Target, a flavodoxin-like domain-containing protein from Actinomycetes: MSVLVVYESMFGNTKSIAEAVADGLREALTQRGDSVPLTLQEVTEAPEALPDDVTLLVLGGPTHALSMSRESTREDALEKAQDTDPARKATGVREWIAKASVPPHVTVVTFDTKVKKAFVPGSAARSAAKALHGRGIPDVERGETFWVAGTPGPLLDGESERARAWGAGLVEHL

Starting design, a 68-residue minibinder: MSREELFEELLEELERFMDRHMNSPEDRELRETLLKVFRKYFSEDLPDGSLEEIREAFEEFMEAVLTF

In silico complex, binder last:
Amino acid sequence: MSVLVVYESMFGNTKSIAEAVADGLREALTQRGDSVPLTLQEVTEAPEALPDDVTLLVLGGPTHALSMSRESTREDALEKAQDTDPARKATGVREWIAKASVPPHVTVVTFDTKVKKAFVPGSAARSAAKALHGRGIPDVERGETFWVAGTPGPLLDGESERARAWGAGLVEHL
Amino acid sequence: MSREELFEELLEELERFMDRHMNSPEDRELRETLLKVFRKYFSEDLPDGSLEEIREAFEEFMEAVLTF
Repeated sequence: MSVLVVYESMFGNTKSIAEAVADGLREALTQRGDSVPLTLQEVTEAPEALPDDVTLLVLGGPTHALSMSRESTREDALEKAQDTDPARKATGVREWIAKASVPPHVTVVTFDTKVKKAFVPGSAARSAAKALHGRGIPDVERGETFWVAGTPGPLLDGESERARAWGAGLVEHL
Repeated sequence: MSREELFEELLEELERFMDRHMNSPEDRELRETLLKVFRKYFSEDLPDGSLEEIREAFEEFMEAVLTF
């Protein structure tokens, strides 16, 4: 049994959340006396076939146009970040879900980052969960939204701590 | 420029954004949702303010739609 955390990030906000989630999980596993390994990977480097021992997948990305990113939204984001990495433009959570081989016994929990505006709907985490269900994966839970102040951030105060606490709670799936 | 003329200009900007980023058949419901929110925020619940303040609110709205 192992945990895989996969994230998409362009300005580092979602990366910081994924790191905090991983830290919370690791801390909780240590407190339980569990030696469950956890791997944290950016979506551009994540395996298409999950390792056989993965039992929990935590998957997250930024909310773009009410949903998961697309090449066109990533192109615009990366231009603002002055980032020329073609892999980041080409591949996000949406493309990874379309290609990934996720065994049916794996529990998947999604999360996202989003700018906090009262009237703006949408969620990459919800869209990702829907896409995973569309792939026939039976055990998918839409998890949490973590808030950023704007483009390019920063995270709102307390969000790293909230992400660590949320991550610690995910041990209930193990 | 009138407030109505500004609204039409902002709607055109939103439509260009949706045409670029939300142009698949699967995006139909998301486009409808975004249009409803835009109309509610910029037409039905119009913020008080100058034309410049309304434009700044729209820029913040669009930044919130595209989280980095």

The site is a set of target loops flanked by helix and strand residues. The binder's first helix uses Arg20 and His21 to engage target Ser72, Glu75 and Asp76. Its second helix offers Glu26 and Asp27 to target Arg70, and packs against target Leu66, Phe119 and Pro121. Its third helix and tail run past target Thr63 to Ala65, Val115, Lys117 and Val120. All structures and effects on binding described here are computed predictions, not measurements.

Candidate 1 mutates histidine 21 to threonine, valine 65 to tyrosine and phenylalanine 68 to glutamine. Its affinity is estimated to be lower than that of the running best, the starting design. No reliable pose emerges, so only the original contacts can be interpreted. Threonine may be too short to reproduce the hydrogen bonds from binder His21 to target Ser72 and Asp76, while tyrosine adds bulk where binder Val65 meets the backbone of target Ala65. Glutamine removes the ring that lay against target Phe11.

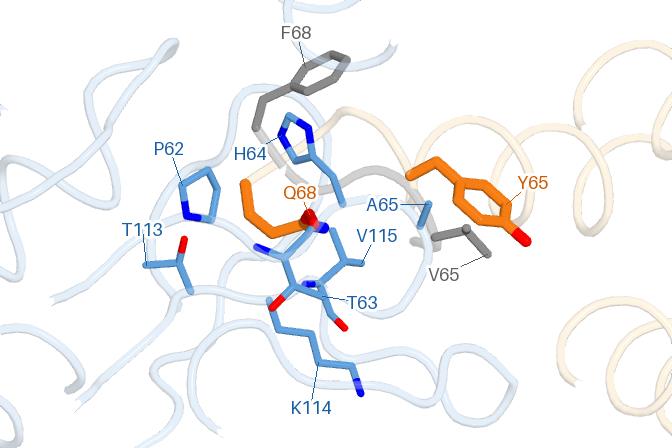
Phenylalanine 68 to glutamine and valine 65 to tyrosine near target Thr63, His64, Ala65 and Val115, with old side chains gray, new ones orange and target residues blue. Throughout, dashed lines are the polar contacts of just the one model drawn; the text goes by what most predictions agree on, which may be fewer bonds.

Candidate 2 mutates phenylalanine 17 to glutamate, aspartate 27 to asparagine and glutamate 60 to aspartate. It behaves as a compromised binder in the prediction, and its placement is uncertain. A charge replaces the ring that covered target Ala65, a salt-bridge partner of target Arg70 is neutralized, and the acid facing target Lys117 is shortened. Any of these could contribute.

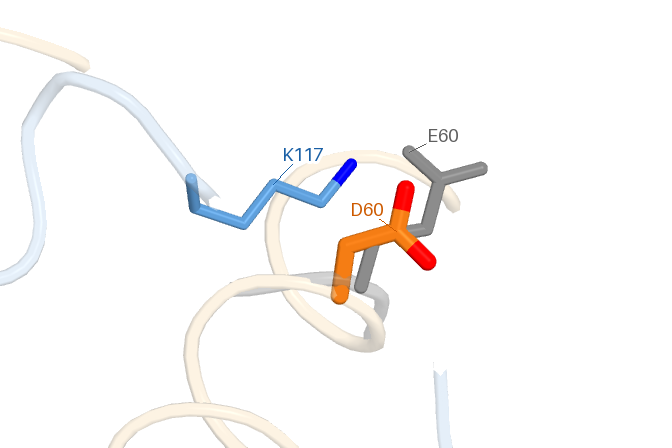
Glutamate 60 to aspartate beside target Lys117, with the variant laid onto the earlier design's pose.

Candidate 3 mutates glutamate 60 to leucine and valine 65 to alanine. The pair is predicted to make it bind worse, and no dependable complex is obtained. Leucine cannot form the salt bridge to target Lys117. Alanine could still make a backbone hydrogen bond to target Ala65, but offers less surface to pack against it.

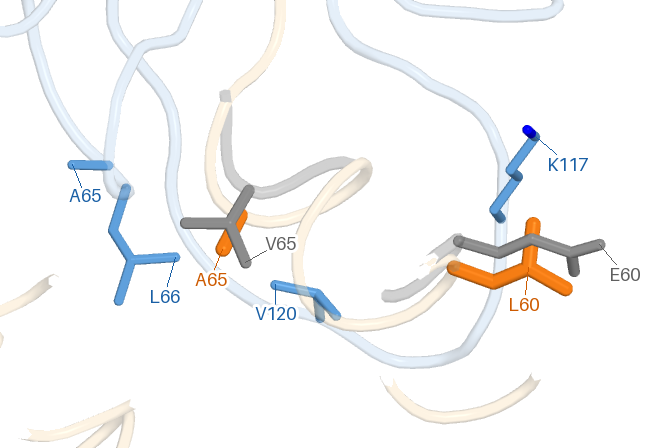
Valine 65 to alanine and glutamate 60 to leucine with target Ala65, Leu66, Lys117 and Val120.

Candidate 4 mutates histidine 21 to phenylalanine, glutamate 26 to tyrosine and leucine 66 to glutamine. It probably binds less strongly, according to a prediction that leaves its position unresolved. Phenylalanine keeps a ring but lacks the nitrogens needed to hydrogen bond with target Ser72 and Asp76. Tyrosine gives up a salt bridge to target Arg70, and glutamine makes the side chain against target His64 and Thr73 polar.

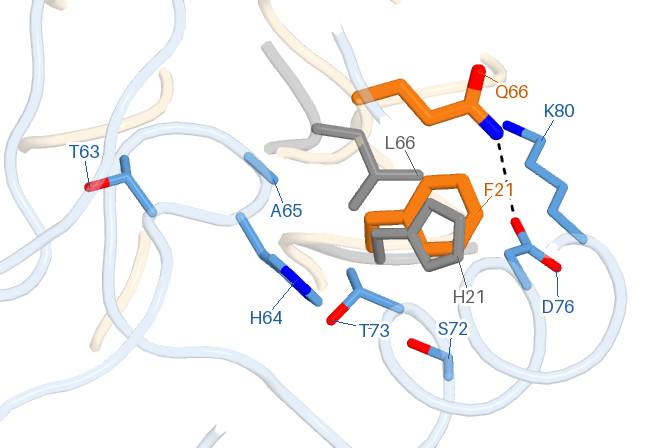
Histidine 21 to phenylalanine and leucine 66 to glutamine with target His64, Ser72, Thr73 and Asp76.

Candidate 5 mutates arginine 20 to histidine, glutamate 26 to methionine and glutamate 60 to aspartate. In the model, the combination appears to compromise binding and yields no trustworthy pose. All three original residues formed salt bridges. Histidine, shorter and mostly uncharged, is probably a poor substitute for arginine against target Glu75 and Asp76, although its share of the effect is unknown.

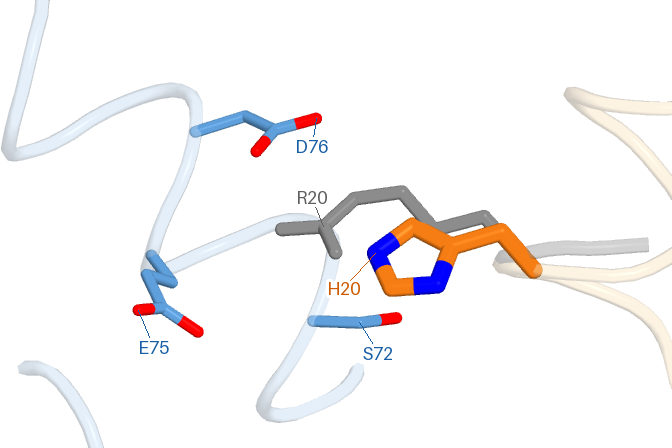
Arginine 20 to histidine near target Ser72, Glu75 and Asp76.

Candidate 6 mutates glutamate 60 to leucine and glutamate 63 to lysine. Its estimated affinity falls below that of the running best, and it cannot be placed with certainty. Binder Glu63 only grazed target Val115 and Thr151, but removing two acids and adding a base may make the third helix less welcoming to target Lys117. The starting design remains the running best.

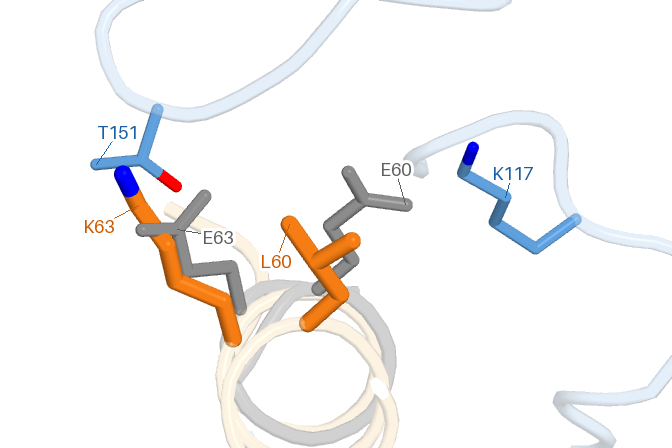
Glutamate 63 to lysine and glutamate 60 to leucine near target Lys117 and Thr151.

Candidate 7 mutates threonine 67 to glycine and phenylalanine 68 to glutamine. It behaves as a greatly improved binder in the prediction and becomes the running best. Binder Thr67 had hydrogen bonded to target Thr63, His64 and Val115, whereas glycine makes only glancing contact. The last residue changes partners: phenylalanine lay against target Phe11, Ala77, Lys80 and Thr151, while glutamine hydrogen bonds to Thr113 and packs against Val148 and Thr151.

A plausible reading is that glycine gives the tail the room and flexibility to seat the glutamine amide. The same glutamine appears in the poorer candidate 1, with different accompanying mutations, so the gain is attributed to the pair.

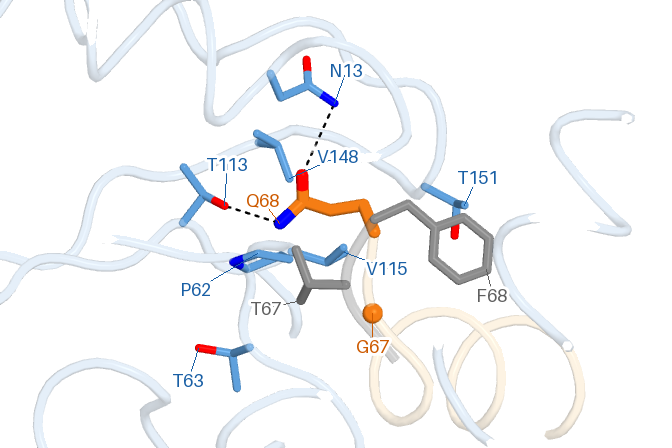
Phenylalanine 68 to glutamine and threonine 67 to glycine with target Thr63, Thr113, Val148 and Thr151.

Candidate 8 mutates leucine 46 to alanine and alanine 64 to glycine. It is predicted to bind about as well as the running best, which is retained. Binder position 46 has no persistent target contact in either form. Glycine loosens the packing of position 64 against target Val115 and Lys117, while binder Glu63 gains a salt bridge to that lysine, which may compensate.

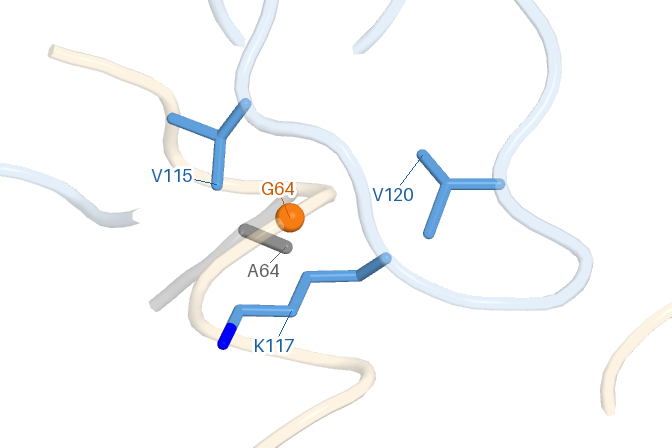
Alanine 64 to glycine beside target Val115, Lys117 and Val120.

Candidate 9 mutates methionine 22 to leucine, glutamate 52 to aspartate and glutamate 60 to serine. By the prediction, it probably binds as strongly as the running best, and it is not carried forward. Binder Leu22 keeps the contact with target Ala65 but loses that with target Leu66, and position 52 stays off the interface. Serine replaces the salt bridge to target Lys117 with a hydrogen bond, suggesting that this design does not need a charge at position 60.

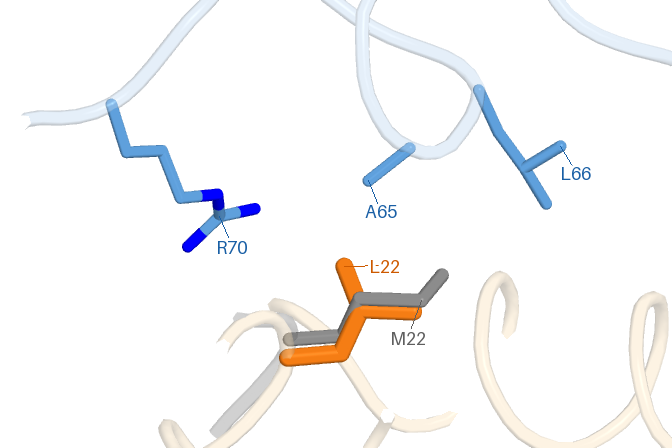
Methionine 22 to leucine near target Ala65, Leu66 and Arg70.

Candidate 10 mutates methionine 22 to leucine, tyrosine 41 to methionine and leucine 66 to alanine. Together these appear to boost predicted binding, and the candidate becomes the running best. Each mutation reduces direct packing. Binder Leu22 holds only target Ala65, Met41 merely brushes the target Phe119 that tyrosine packed against, and Ala66 gives up target Thr73 and Asp76.

Elsewhere, binder Phe61 gains contact with target Ala118, and Glu60 and Glu63 pack against target Lys117, although Glu60 loses its salt bridge. Less bulk may let the third helix settle more favorably, but the contacts do not establish which mutation matters.

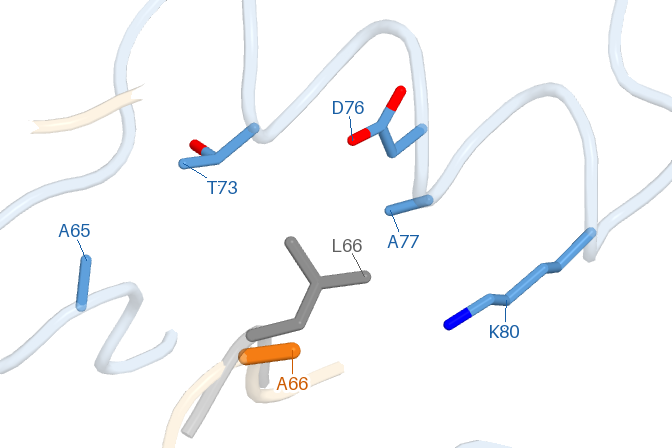
Leucine 66 to alanine with target Ala65, Thr73, Asp76 and Lys80.

Candidate 11 mutates histidine 21 to arginine, threonine 33 to isoleucine and alanine 66 to proline. Its affinity is estimated to be far lower than that of the running best, with no reliable pose. Arginine may be too long for the place where binder His21 hydrogen bonds to target Ser72 and Asp76. Isoleucine enlarges the side chain against target Leu66 and Pro121, and proline could distort the end of the third helix, next to the tail.

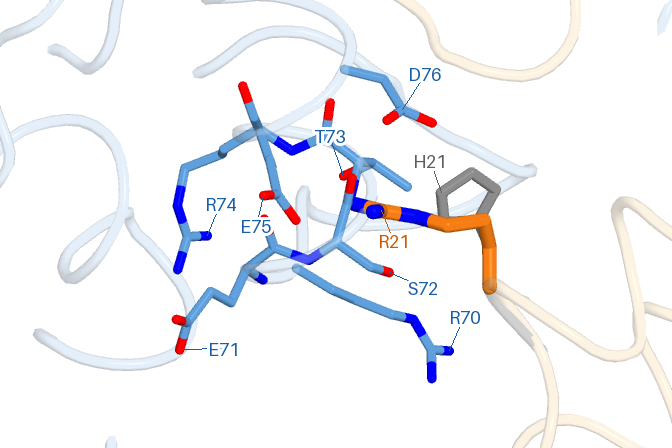
Histidine 21 to arginine near target Arg70, Ser72, Thr73 and Asp76, with the variant laid onto the earlier design's pose.

Candidate 12 mutates glycine 49 to lysine and glutamate 60 to serine. In the model it behaves as a binder roughly equivalent to the running best, which stays in place. Binder position 49 lies in a loop with no lasting target contact. Serine packs against target Lys117 as glutamate did, again suggesting that the acid at position 60 is dispensable at this stage.

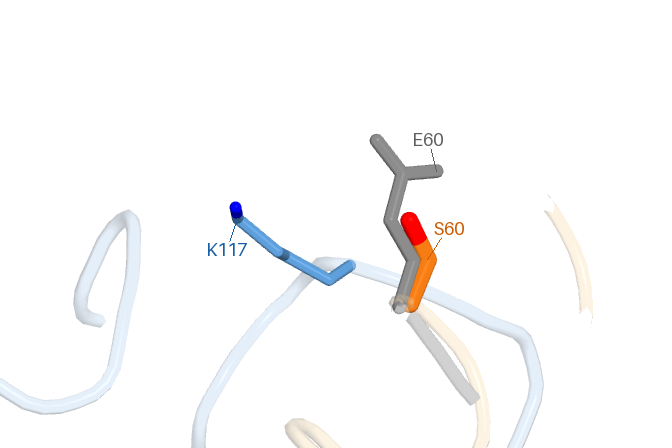
Glutamate 60 to serine beside target Lys117.

Candidate 13 mutates histidine 21 to alanine, leucine 22 to phenylalanine and glutamine 68 to methionine. These are predicted to make it bind far worse, and its placement is unresolved. Alanine removes the side-chain hydrogen bonds of binder His21, and phenylalanine adds bulk beside target Ala65. Methionine resembles glutamine in length but lacks the amide that, in the running best, hydrogen bonds to target Asn13 and Thr113. Disrupting two polar anchors at once could explain the size of the drop.

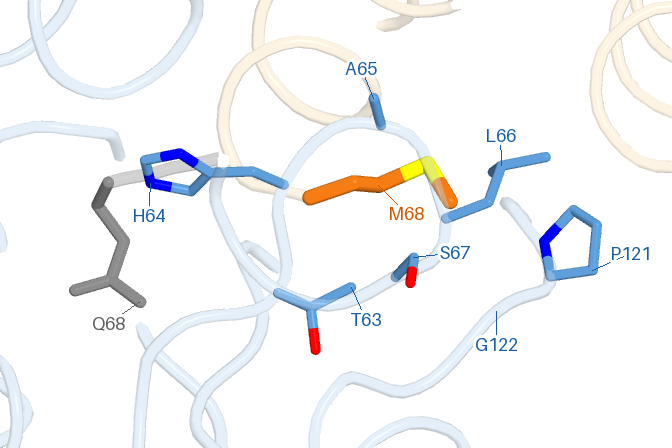
Glutamine 68 to methionine near target Thr63, His64, Ala65 and Leu66, with the variant laid onto the earlier design's pose.

Candidate 14 mutates glutamate 63 to leucine and alanine 64 to histidine. According to the prediction, it probably binds much less strongly. In the running best, binder Glu63 forms a salt bridge with target Lys117 and hydrogen bonds to the side chain and backbone of target Thr151. Leucine keeps none of these. Binder Ala64 packed against target Ala118 and Val120, whereas histidine lies against Val115 and Lys117. Binder Val65 also loses target Val120, consistent with a larger side chain displacing the helix.

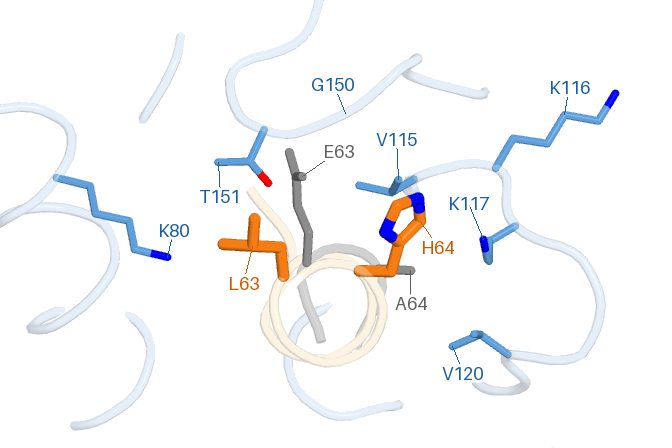
Alanine 64 to histidine and glutamate 63 to leucine with target Val115, Lys117, Val120 and Thr151.

Candidate 15 mutates glutamate 63 to glutamine and alanine 64 to aspartate. The pair appears to compromise modelled binding severely. Glutamine has nearly the shape of glutamate, yet only skims target Lys80 and Thr151. Binder Asp64 and Glu60 both form salt bridges with target Lys117, but position 64 again leaves target Ala118 and Val120. Pairing with the lysine thus seems insufficient to replace the Thr151 hydrogen bonds and the close fit of alanine, whose separate contributions remain unknown.

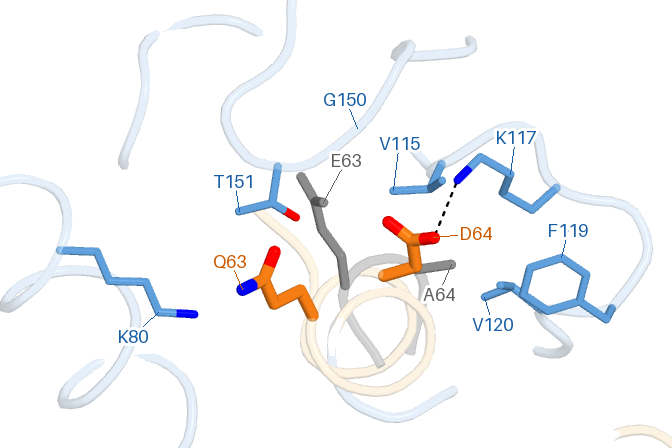
Glutamate 63 to glutamine and alanine 64 to aspartate with target Lys80, Lys117, Val120 and Thr151.

Candidate 16 mutates threonine 33 to tryptophan, glutamate 60 to tyrosine and phenylalanine 61 to isoleucine. Its affinity is estimated to be far below that of the running best. Binder Trp33 keeps target Pro121 but loses target Leu66, and Tyr60 adds a hydrogen bond to the backbone of target Ala118. Binder Ile61 makes no stable contact, whereas phenylalanine reached target Ala118 and Val120. Binder Glu63 also loses a hydrogen bond and its packing with target Thr151. These losses plausibly outweigh the new bond.

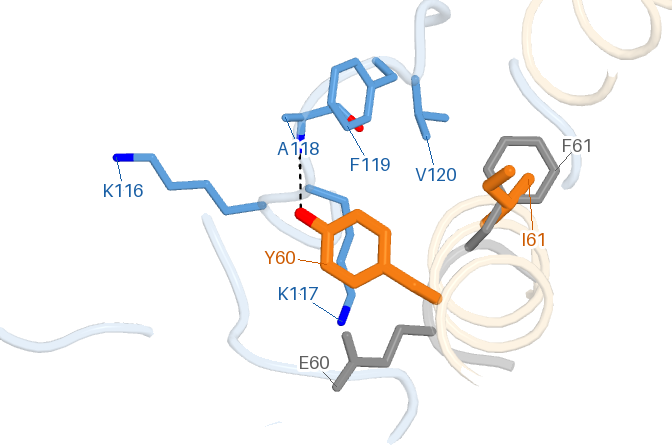
Glutamate 60 to tyrosine and phenylalanine 61 to isoleucine beside target Lys117, Ala118, Phe119 and Val120.

The overall best is candidate 10, which carries Leu22, Met41, Ala66, Gly67 and Gln68. It is predicted to bind far better than the starting design, with a confidently modelled interface.

Final design: MSREELFEELLEELERFMDRHLNSPEDRELRETLLKVFRKMFSEDLPDGSLEEIREAFEEFMEAVAGQ

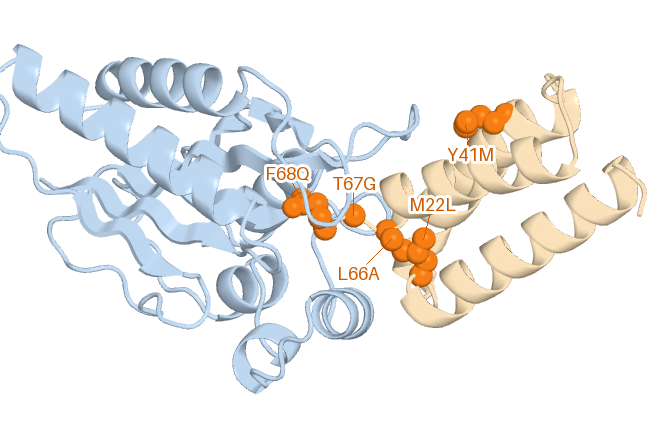
The final complex, with the target pale blue, the binder pale orange and the side chains that differ from the start as orange spheres.

Because every candidate combines mutations, the preferences of single positions are inferences. The predictions favor a binder with polar anchors in three places. On the first helix, Arg20 pairs with target Glu75 and Asp76, and His21 hydrogen bonds to target Ser72 and Asp76. On the third helix, an acid at position 63 joins target Lys117 and Thr151. In the tail, flexible Gly67 precedes a Gln68 amide that reaches target Asn13 and Thr113. Binder Asp27 adds a salt bridge to target Arg70.

Between these anchors, the predictions favor close, mostly nonpolar packing. Binder Phe17 and Leu22 cover target Ala65, while Leu30, Thr33, Leu34 and Val37 cover target Leu66 and Pro121. Aromatic Phe61, small Ala64 and Val65 meet target Val120, with Val65 also bonding to the backbone of target Ala65 and position 66 kept small. Position 60 tolerates serine in the later designs, and the loop positions 46 and 49 appear permissive. The predictions disfavor combinations that replace His21, remove the acid at 63, put bulk or charge at 64, or give up the ring at 61 or the amide at 68.